# A nanobody against prophage MuMc02 baseplate assembly protein W

The target was the putative prophage MuMc02 baseplate assembly protein W from Methylococcus capsulatus.

Target sequence: MTSVIGTIASVNWQPRLGQPGDIVQDAADIDQAIRIILTTPKGSDPHRPEFGADILQYVDRPEIEATPYLIAEIADAILLWEPRIELISIRPSFGLAQVTLAITWRFRGVDSKSSGGDSQTRTTEVTL

Starting nanobody, numbered sequentially along the chain: DVQLQESGGGLVQAGGSLRLSCAASGSVSSLALMGWWRQAPGKEREFVARILISGSIRLADSVKGRFTISIDSAENTLALQMNRLKPEDTAVYYCFAYSDNSYWGQGTQVTVSS

This is the structural model for those sequences.
């Protein structure tokens, strides 16, 4: 009944993204960079006083009033400090004394002229 | 949804001026950020200027004092006034907006001849 065991050569462990290692590590690096950008208050890095985002002030504000300004600051910070990606969407989710951000992005293709280029979207979650 | 249409590009001599416009249609009252990026041949797209819903404005260092970004509420458009243009400003200029998603225009060519 275990016909799937027939050949070890056909135990096809799948490369996660079609490229061994580089795309997975690059996506992990982007994920980390977005977390650092959004959790670093501006002025806290003396070598780069403009680095980061000023978004913690919105965590305990009313969702309806805060959301457009929060989104603007997040988009601005990502666009300024993470140029390797295309920002797709920002979806805040307000909970008890915290905000979870779902940042959807993809790798920027500087010469993706063909329609078959890599357009996979990825999501980074950041909790404030 | 938001659709963006750039206009105002063209050929100009160094030292000249151009005014780019970006007409936004659709759900424009909810825009959190609008701005301009540019891409020269063989180079990566780079930031030029943006304005946030708060009114906060940022310009790239390379264009400060020469470029002005504004919103023309009478025409519901984003504008980029470009003065004292240099050959280094030659690029395709893209309008960008963010609300619920990112939106990019098709781009308008700016060519500055020496």

All structures here, and all gains, losses and ties in binding, were computed rather than measured.

## CDR2 and CDR3 across the helix and strand

The first variant combined L52F and R58N in CDR2 and was predicted to bind far more weakly than the starting design. The binder's Leu52 had rested against target Ala72 and Asp76, while its Arg58 formed a salt bridge with target Glu50 and lay near the like-charged Lys42. The variant could not be placed reliably, so the effects of added bulk and lost charge could not be separated.

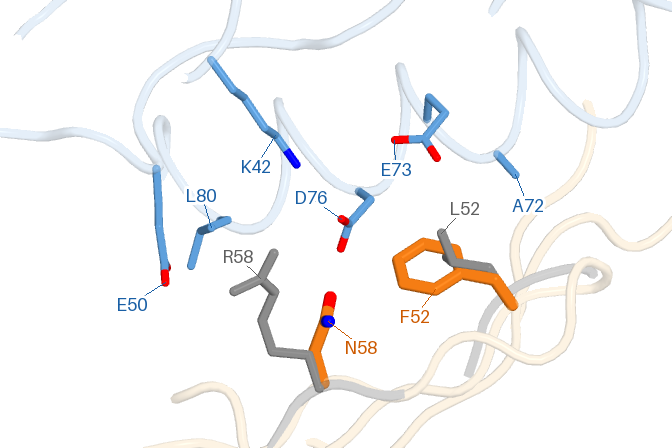
L52F and R58N overlaid on the earlier pose near target Lys42, Glu50, Ala72 and Asp76, with old side chains gray, new ones orange and target residues blue. Each close-up shows one of several predicted models, with close polar atoms joined by dashes; a bond that most other predictions lack is treated as absent in the text.

With N101D in CDR3, predicted binding was also much weaker. The binder's Asn101 had only grazed target Ile88 and Ser89, yet the aspartate variant found no convincing pose. Such light contacts did not explain so large a drop.

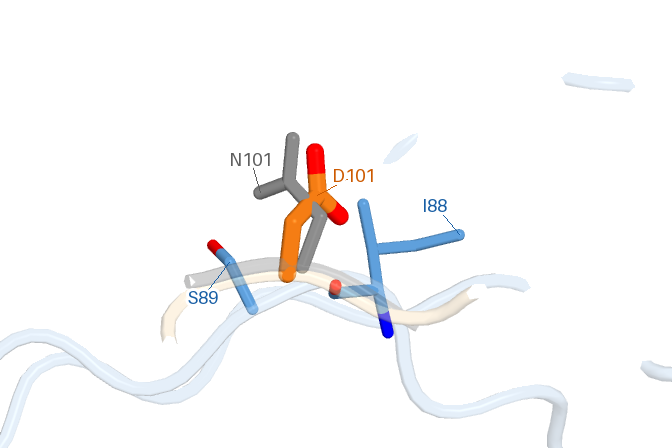
N101D overlaid on the earlier pose, beside target Ile88 and Ser89.

Next door, D100T was predicted to bind more weakly. The binder's Asp100 had brushed target Ser89, and threonine reached Ile71, Ile88 and Ile90 as well, but just as faintly. Meanwhile binder Leu33 lost contact with target Ala75, which may have accounted for the decline.

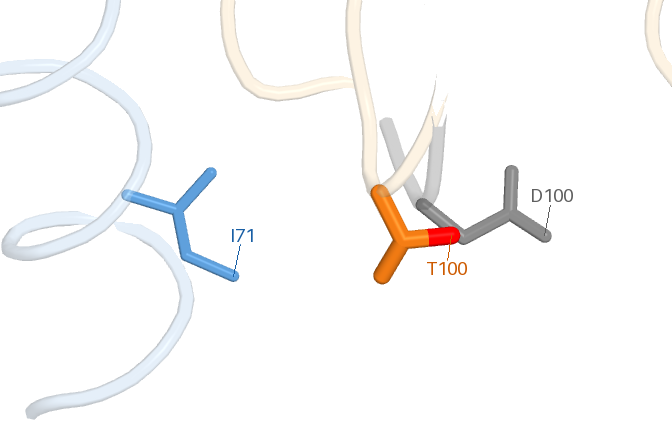
D100T beside target Ile71.

L52E gave a variant predicted to bind far more weakly, with no dependable pose. A likely reason was that glutamate put a negative charge where the binder's leucine had covered target Ala72 and Asp76, trading a nonpolar contact for repulsion.

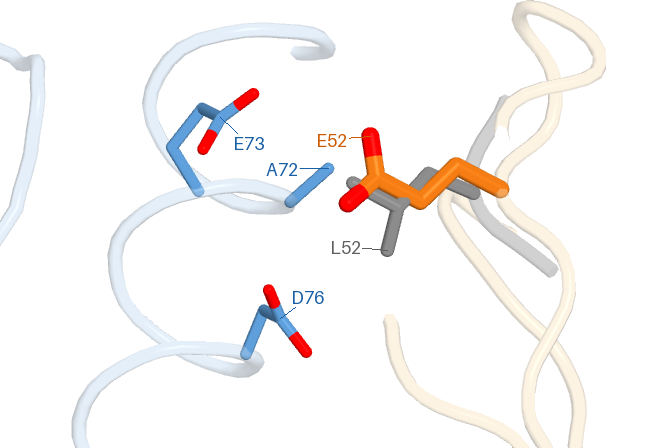
L52E overlaid on the earlier pose, near target Ala72, Glu73 and Asp76.

The R58V variant was likewise expected to bind much more weakly. Valine kept no lasting contact with the target, so the salt bridge to target Glu50 was gone, and binder Leu52 came away from Ala72. Arginine's reach and charge may have helped hold CDR2 in place.

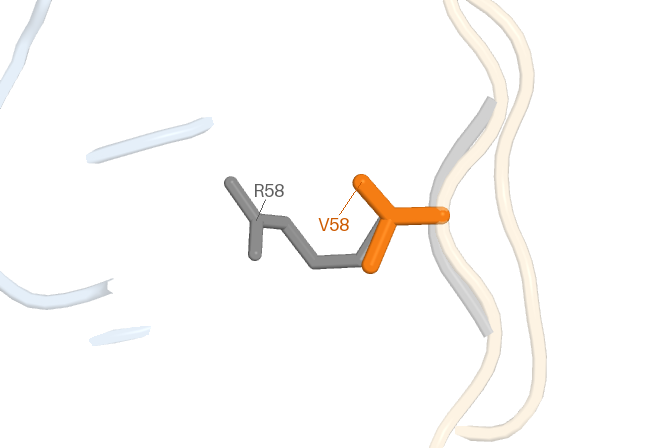
R58V, with the old binder overlaid on the new pose and no target residue near enough to draw.

## Around the start of the target helix

A32P in CDR1 was predicted to bind more tightly and became the current lead. The binder's alanine had contacted only target Ala72, whereas proline lay against Pro68, Ile71 and Ala72. Its compact nonpolar ring probably suited this hydrophobic patch, and may also have stiffened the loop.

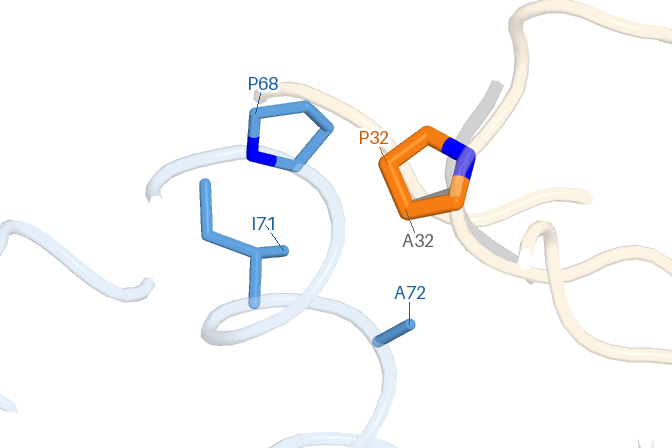
A32P against target Pro68, Ile71 and Ala72.

Adding S54F and N101E gave weaker predicted binding than the current lead. The binder's Ser54 had met target Tyr69, but phenylalanine leaned against the charged Glu73 instead, and binder Ile53 lost Pro68. Glu101 was as peripheral as the asparagine, skimming target Ser89 and Arg91 in addition to Ile88. Neither edit was tested alone.

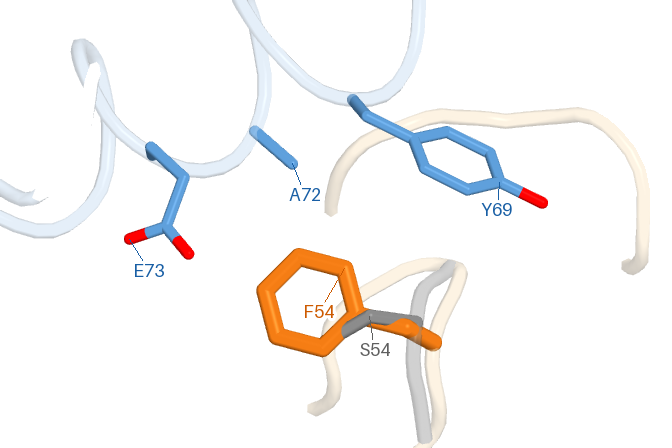
S54F near target Tyr69, Ala72 and Glu73.

The pair P32F and S102T was also predicted to bind more weakly. Phenylalanine covered the same target residues as proline, and threonine kept serine's hydrogen bond to the backbone of target Leu87. Elsewhere, binder Leu52 lost Ala72 and binder Tyr98 lost Ser89, suggesting that added bulk at one or both sites disturbed the fit.

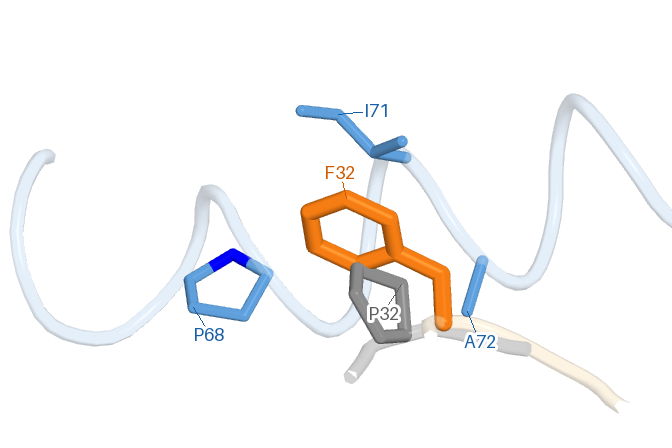
P32F against target Pro68, Ile71 and Ala72.

For P32Q, the prediction was far weaker binding, and the model could not settle on a pose. A flexible, polar glutamine was probably a poor substitute for proline against the nonpolar surface of target Pro68, Ile71 and Ala72.

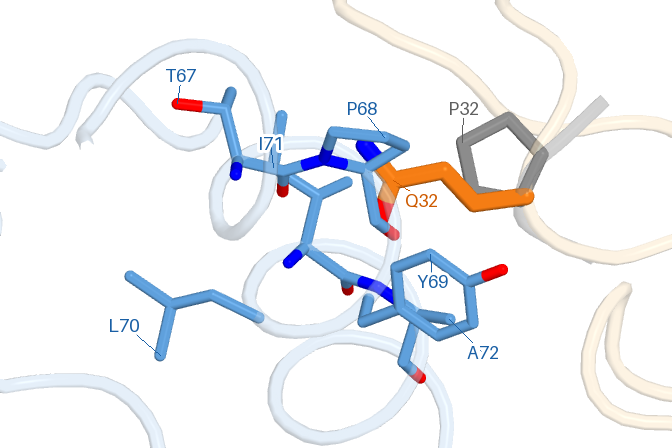
P32Q overlaid on the earlier pose, beside target Thr67 through Ala72.

## The strand edge and the neighboring helix face

D100T, now made alongside Pro32, left predicted binding about the same, and the current lead stayed. The binder's Asp100 had lightly touched target Ile88 and Ser89, while Thr100 made a main-chain hydrogen bond with Ile90. That bond brought no evident gain, but the edit no longer carried its earlier cost.

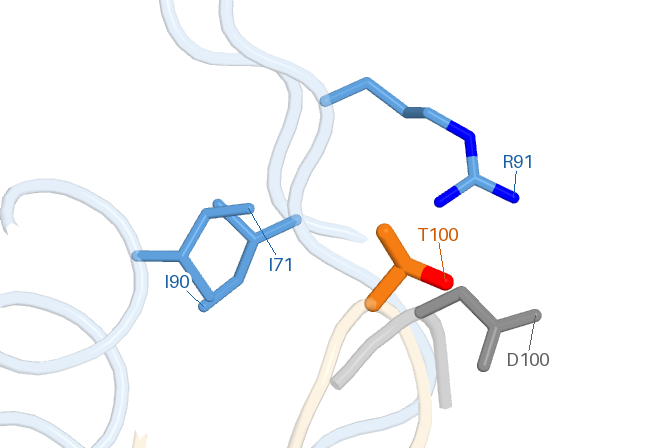
D100T near target Ile71, Ile90 and Arg91.

Together, I53V and R58Y were predicted to bind far more weakly. The shorter valine kept target Tyr69 but lost Pro68. In the current lead, binder Arg58 had contacted target Leu80 and formed its salt bridge with Asp76, and tyrosine kept only Leu80. A new backbone hydrogen bond between binder Ser102 and target Ile88 did not compensate. Losing the charge was a plausible cause, as with R58V, though I53V may have contributed.

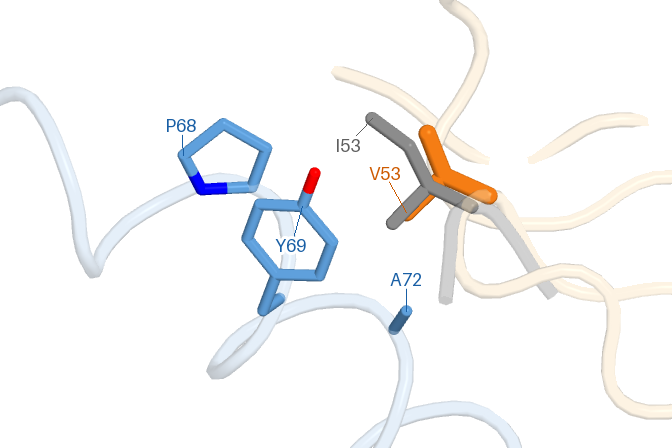
I53V near target Pro68, Tyr69 and Ala72.

Repeating N101D on the current lead made no appreciable difference to predicted binding, and it was not kept. Both asparagine and aspartate just grazed target Ile88. Its earlier penalty therefore seemed to depend on the surrounding design.

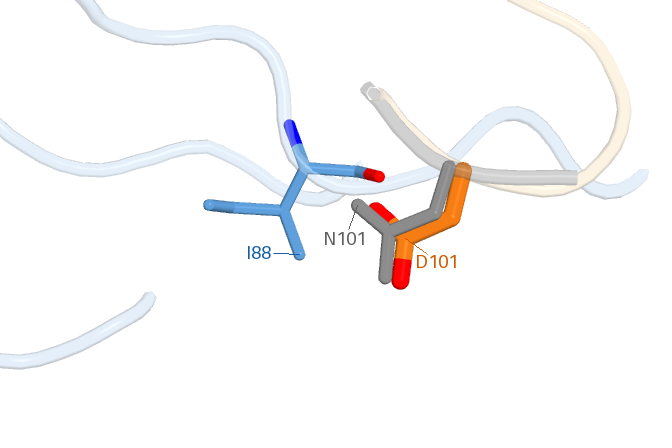
N101D beside target Ile88.

The variant with F96Q and Y98F in CDR3 was predicted to bind more tightly and took over as the current lead. The binder's Phe96 had lain against target Leu79, which glutamine hardly reached. Phe98 gave up tyrosine's hydrogen bond to the backbone of target Ile90, kept its contacts with Ile71, Ala75, Leu87, Ser89 and Ile90, and added Ile88.

Binder Asp100 now paired its backbone with target Ile90 and engaged Arg91 through packing and a backbone hydrogen bond, while binder Ser102 lost its bond to Leu87. Removing the hydroxyl may have freed Ile90 to pair with CDR3, but the gain could be assigned only to the two edits together.

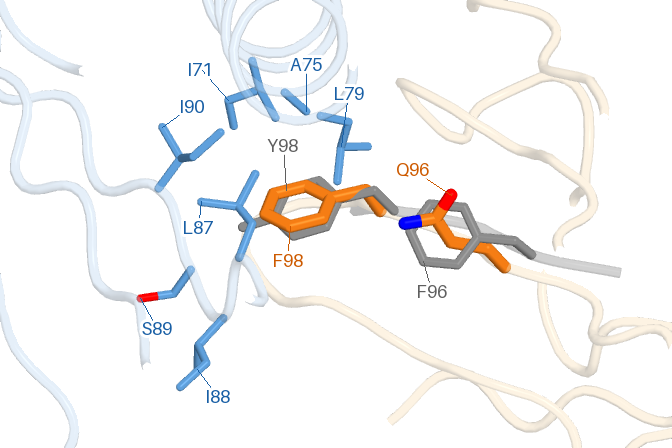
F96Q and Y98F among target Ile71, Ala75, Leu79 and Leu87 through Ile90.

## Side chains along the helix and the adjoining groove

Combining L52M and I53W led to much weaker predicted binding. Methionine kept leucine's contacts with target Ala72 and Asp76 and extended to Glu73, while tryptophan retained Pro68 but lost isoleucine's contact with Tyr69. The longer side chains may have fitted the helix less snugly, though either could have been responsible.

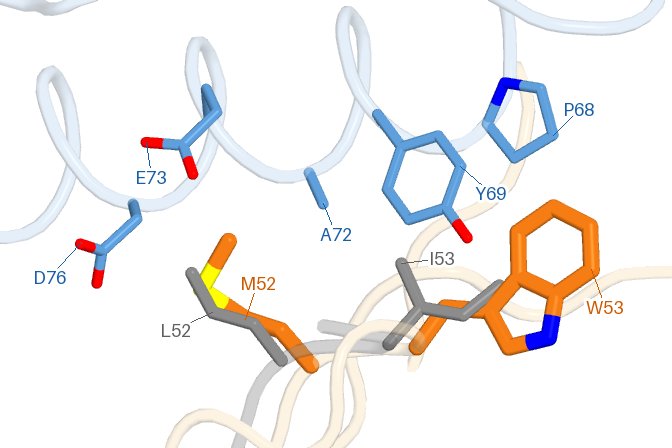
L52M and I53W along target Pro68, Tyr69, Ala72, Glu73 and Asp76.

P32L with F98L was predicted to bind far more weakly too. Leu32 preserved proline's partners, but Leu98 only brushed target Ala75, vacating the groove that phenylalanine had filled between helix and strand. Binder Leu33 lost Ala75, Leu52 lost Ala72, and Asp100 lost its backbone bond to Ile90, although Ser102 regained its bond to Leu87. The contacts pointed toward the missing aromatic ring without ruling out a cost from P32L.

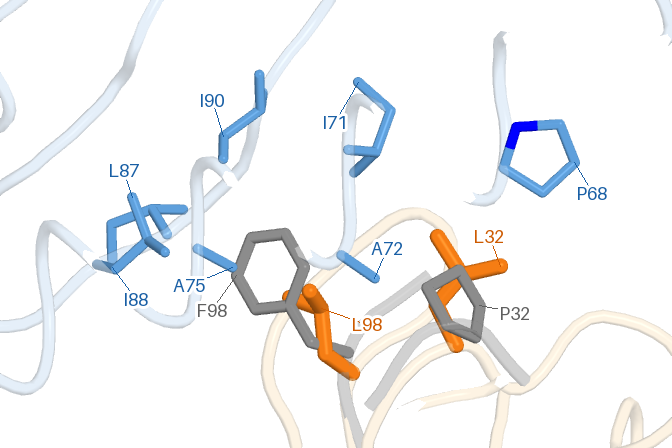
P32L and F98L near target Pro68, Ile71, Ala72, Ala75, Leu87, Ile88 and Ile90.

Predicted binding was weaker with R50K in CDR2. Lysine kept the salt bridge to target Asp76 but not arginine's close packing against it, and a new contact between binder Ser30 and target Pro68 did not make up the difference. Arginine's broad guanidinium group apparently offered more than charge alone.

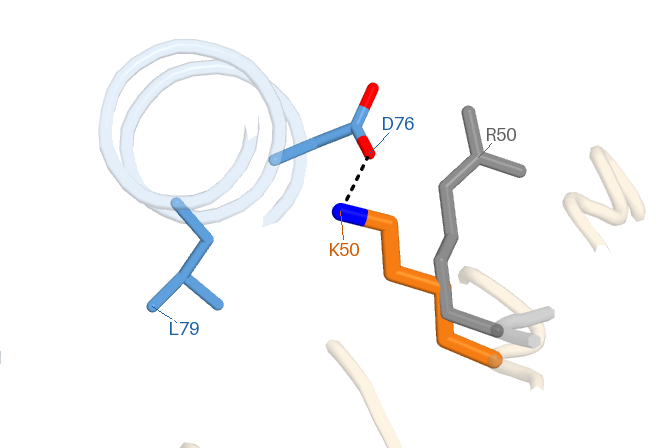
R50K near target Asp76 and Leu79.

## The rim at Tyr69 and Arg91

A variant carrying S54W and D100E was expected to bind about as well as the current lead and was not carried forward. Tryptophan spread from target Tyr69 onto Ala72 and Glu73, but binder Leu52 lost Ala72 and Ile53 lost Pro68, so gains and losses may have cancelled. Glu100 reproduced aspartate's interactions, including the backbone bond to target Ile90 and a salt bridge with Arg91.

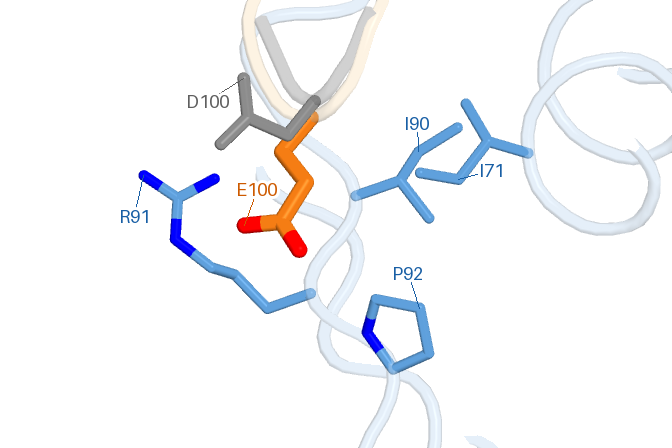
D100E near target Ile71, Ile90, Arg91 and Pro92.

D100T on this lead left predicted binding essentially unchanged. Threonine lost all of aspartate's contacts with target Arg91, including the salt bridge, but kept the main-chain bond to Ile90. This suggested that backbone pairing mattered more here than the charge pair.

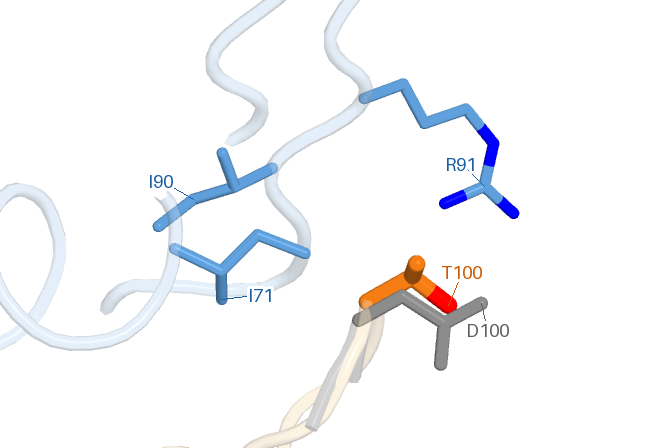
D100T beside target Ile71, Ile90 and Arg91.

## What the target asks of a binder

The best design overall carried A32P, F96Q and Y98F. It was predicted to bind far more tightly than the starting nanobody, with a confidently modelled interface.

Final sequence: DVQLQESGGGLVQAGGSLRLSCAASGSVSSLPLMGWWRQAPGKEREFVARILISGSIRLADSVKGRFTISIDSAENTLALQMNRLKPEDTAVYYCQAFSDNSYWGQGTQVTVSS

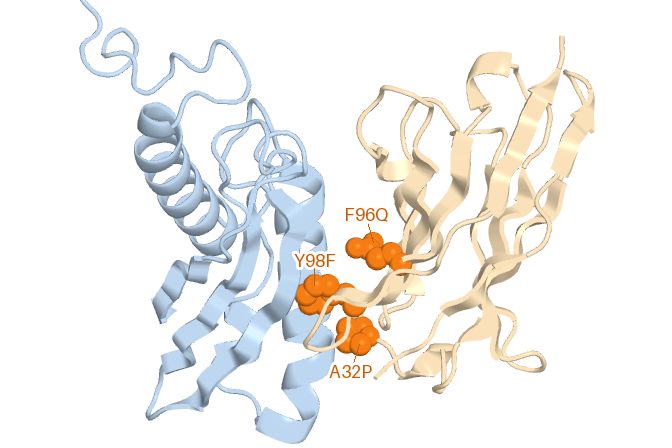
The final complex, with the target pale blue, the binder pale orange and side chains that differ from the start as orange spheres.

The predictions favored compact nonpolar side chains along the target helix. Proline at binder position 32 covered Pro68, Ile71 and Ala72, with Leu33 against Ala75 and Asp76, Leu52 against Ala72 and Asp76, and Ile53 against Pro68 and Tyr69. Target Asp76 was best served by arginines at binder positions 50 and 58, and even lysine fell short at 50.

Between helix and strand, the models favored an aromatic ring at binder position 98, best as phenylalanine accompanied by Gln96. Beside it, the backbones of binder residues 100 and 102 paired with target Ile90 and Ile88. The side chain at 100 was forgiving in that setting, with aspartate, glutamate and threonine all appearing in designs of similar predicted strength.

The predictions argued against glutamine at binder position 32, an acid at 52 and loss of the charge at 58. Larger side chains at 32, 52 or 53, and leucine at 98, also fared poorly, although these were tested only in paired edits. Extra bulk at 54 brought no predicted gain in either variant that carried it.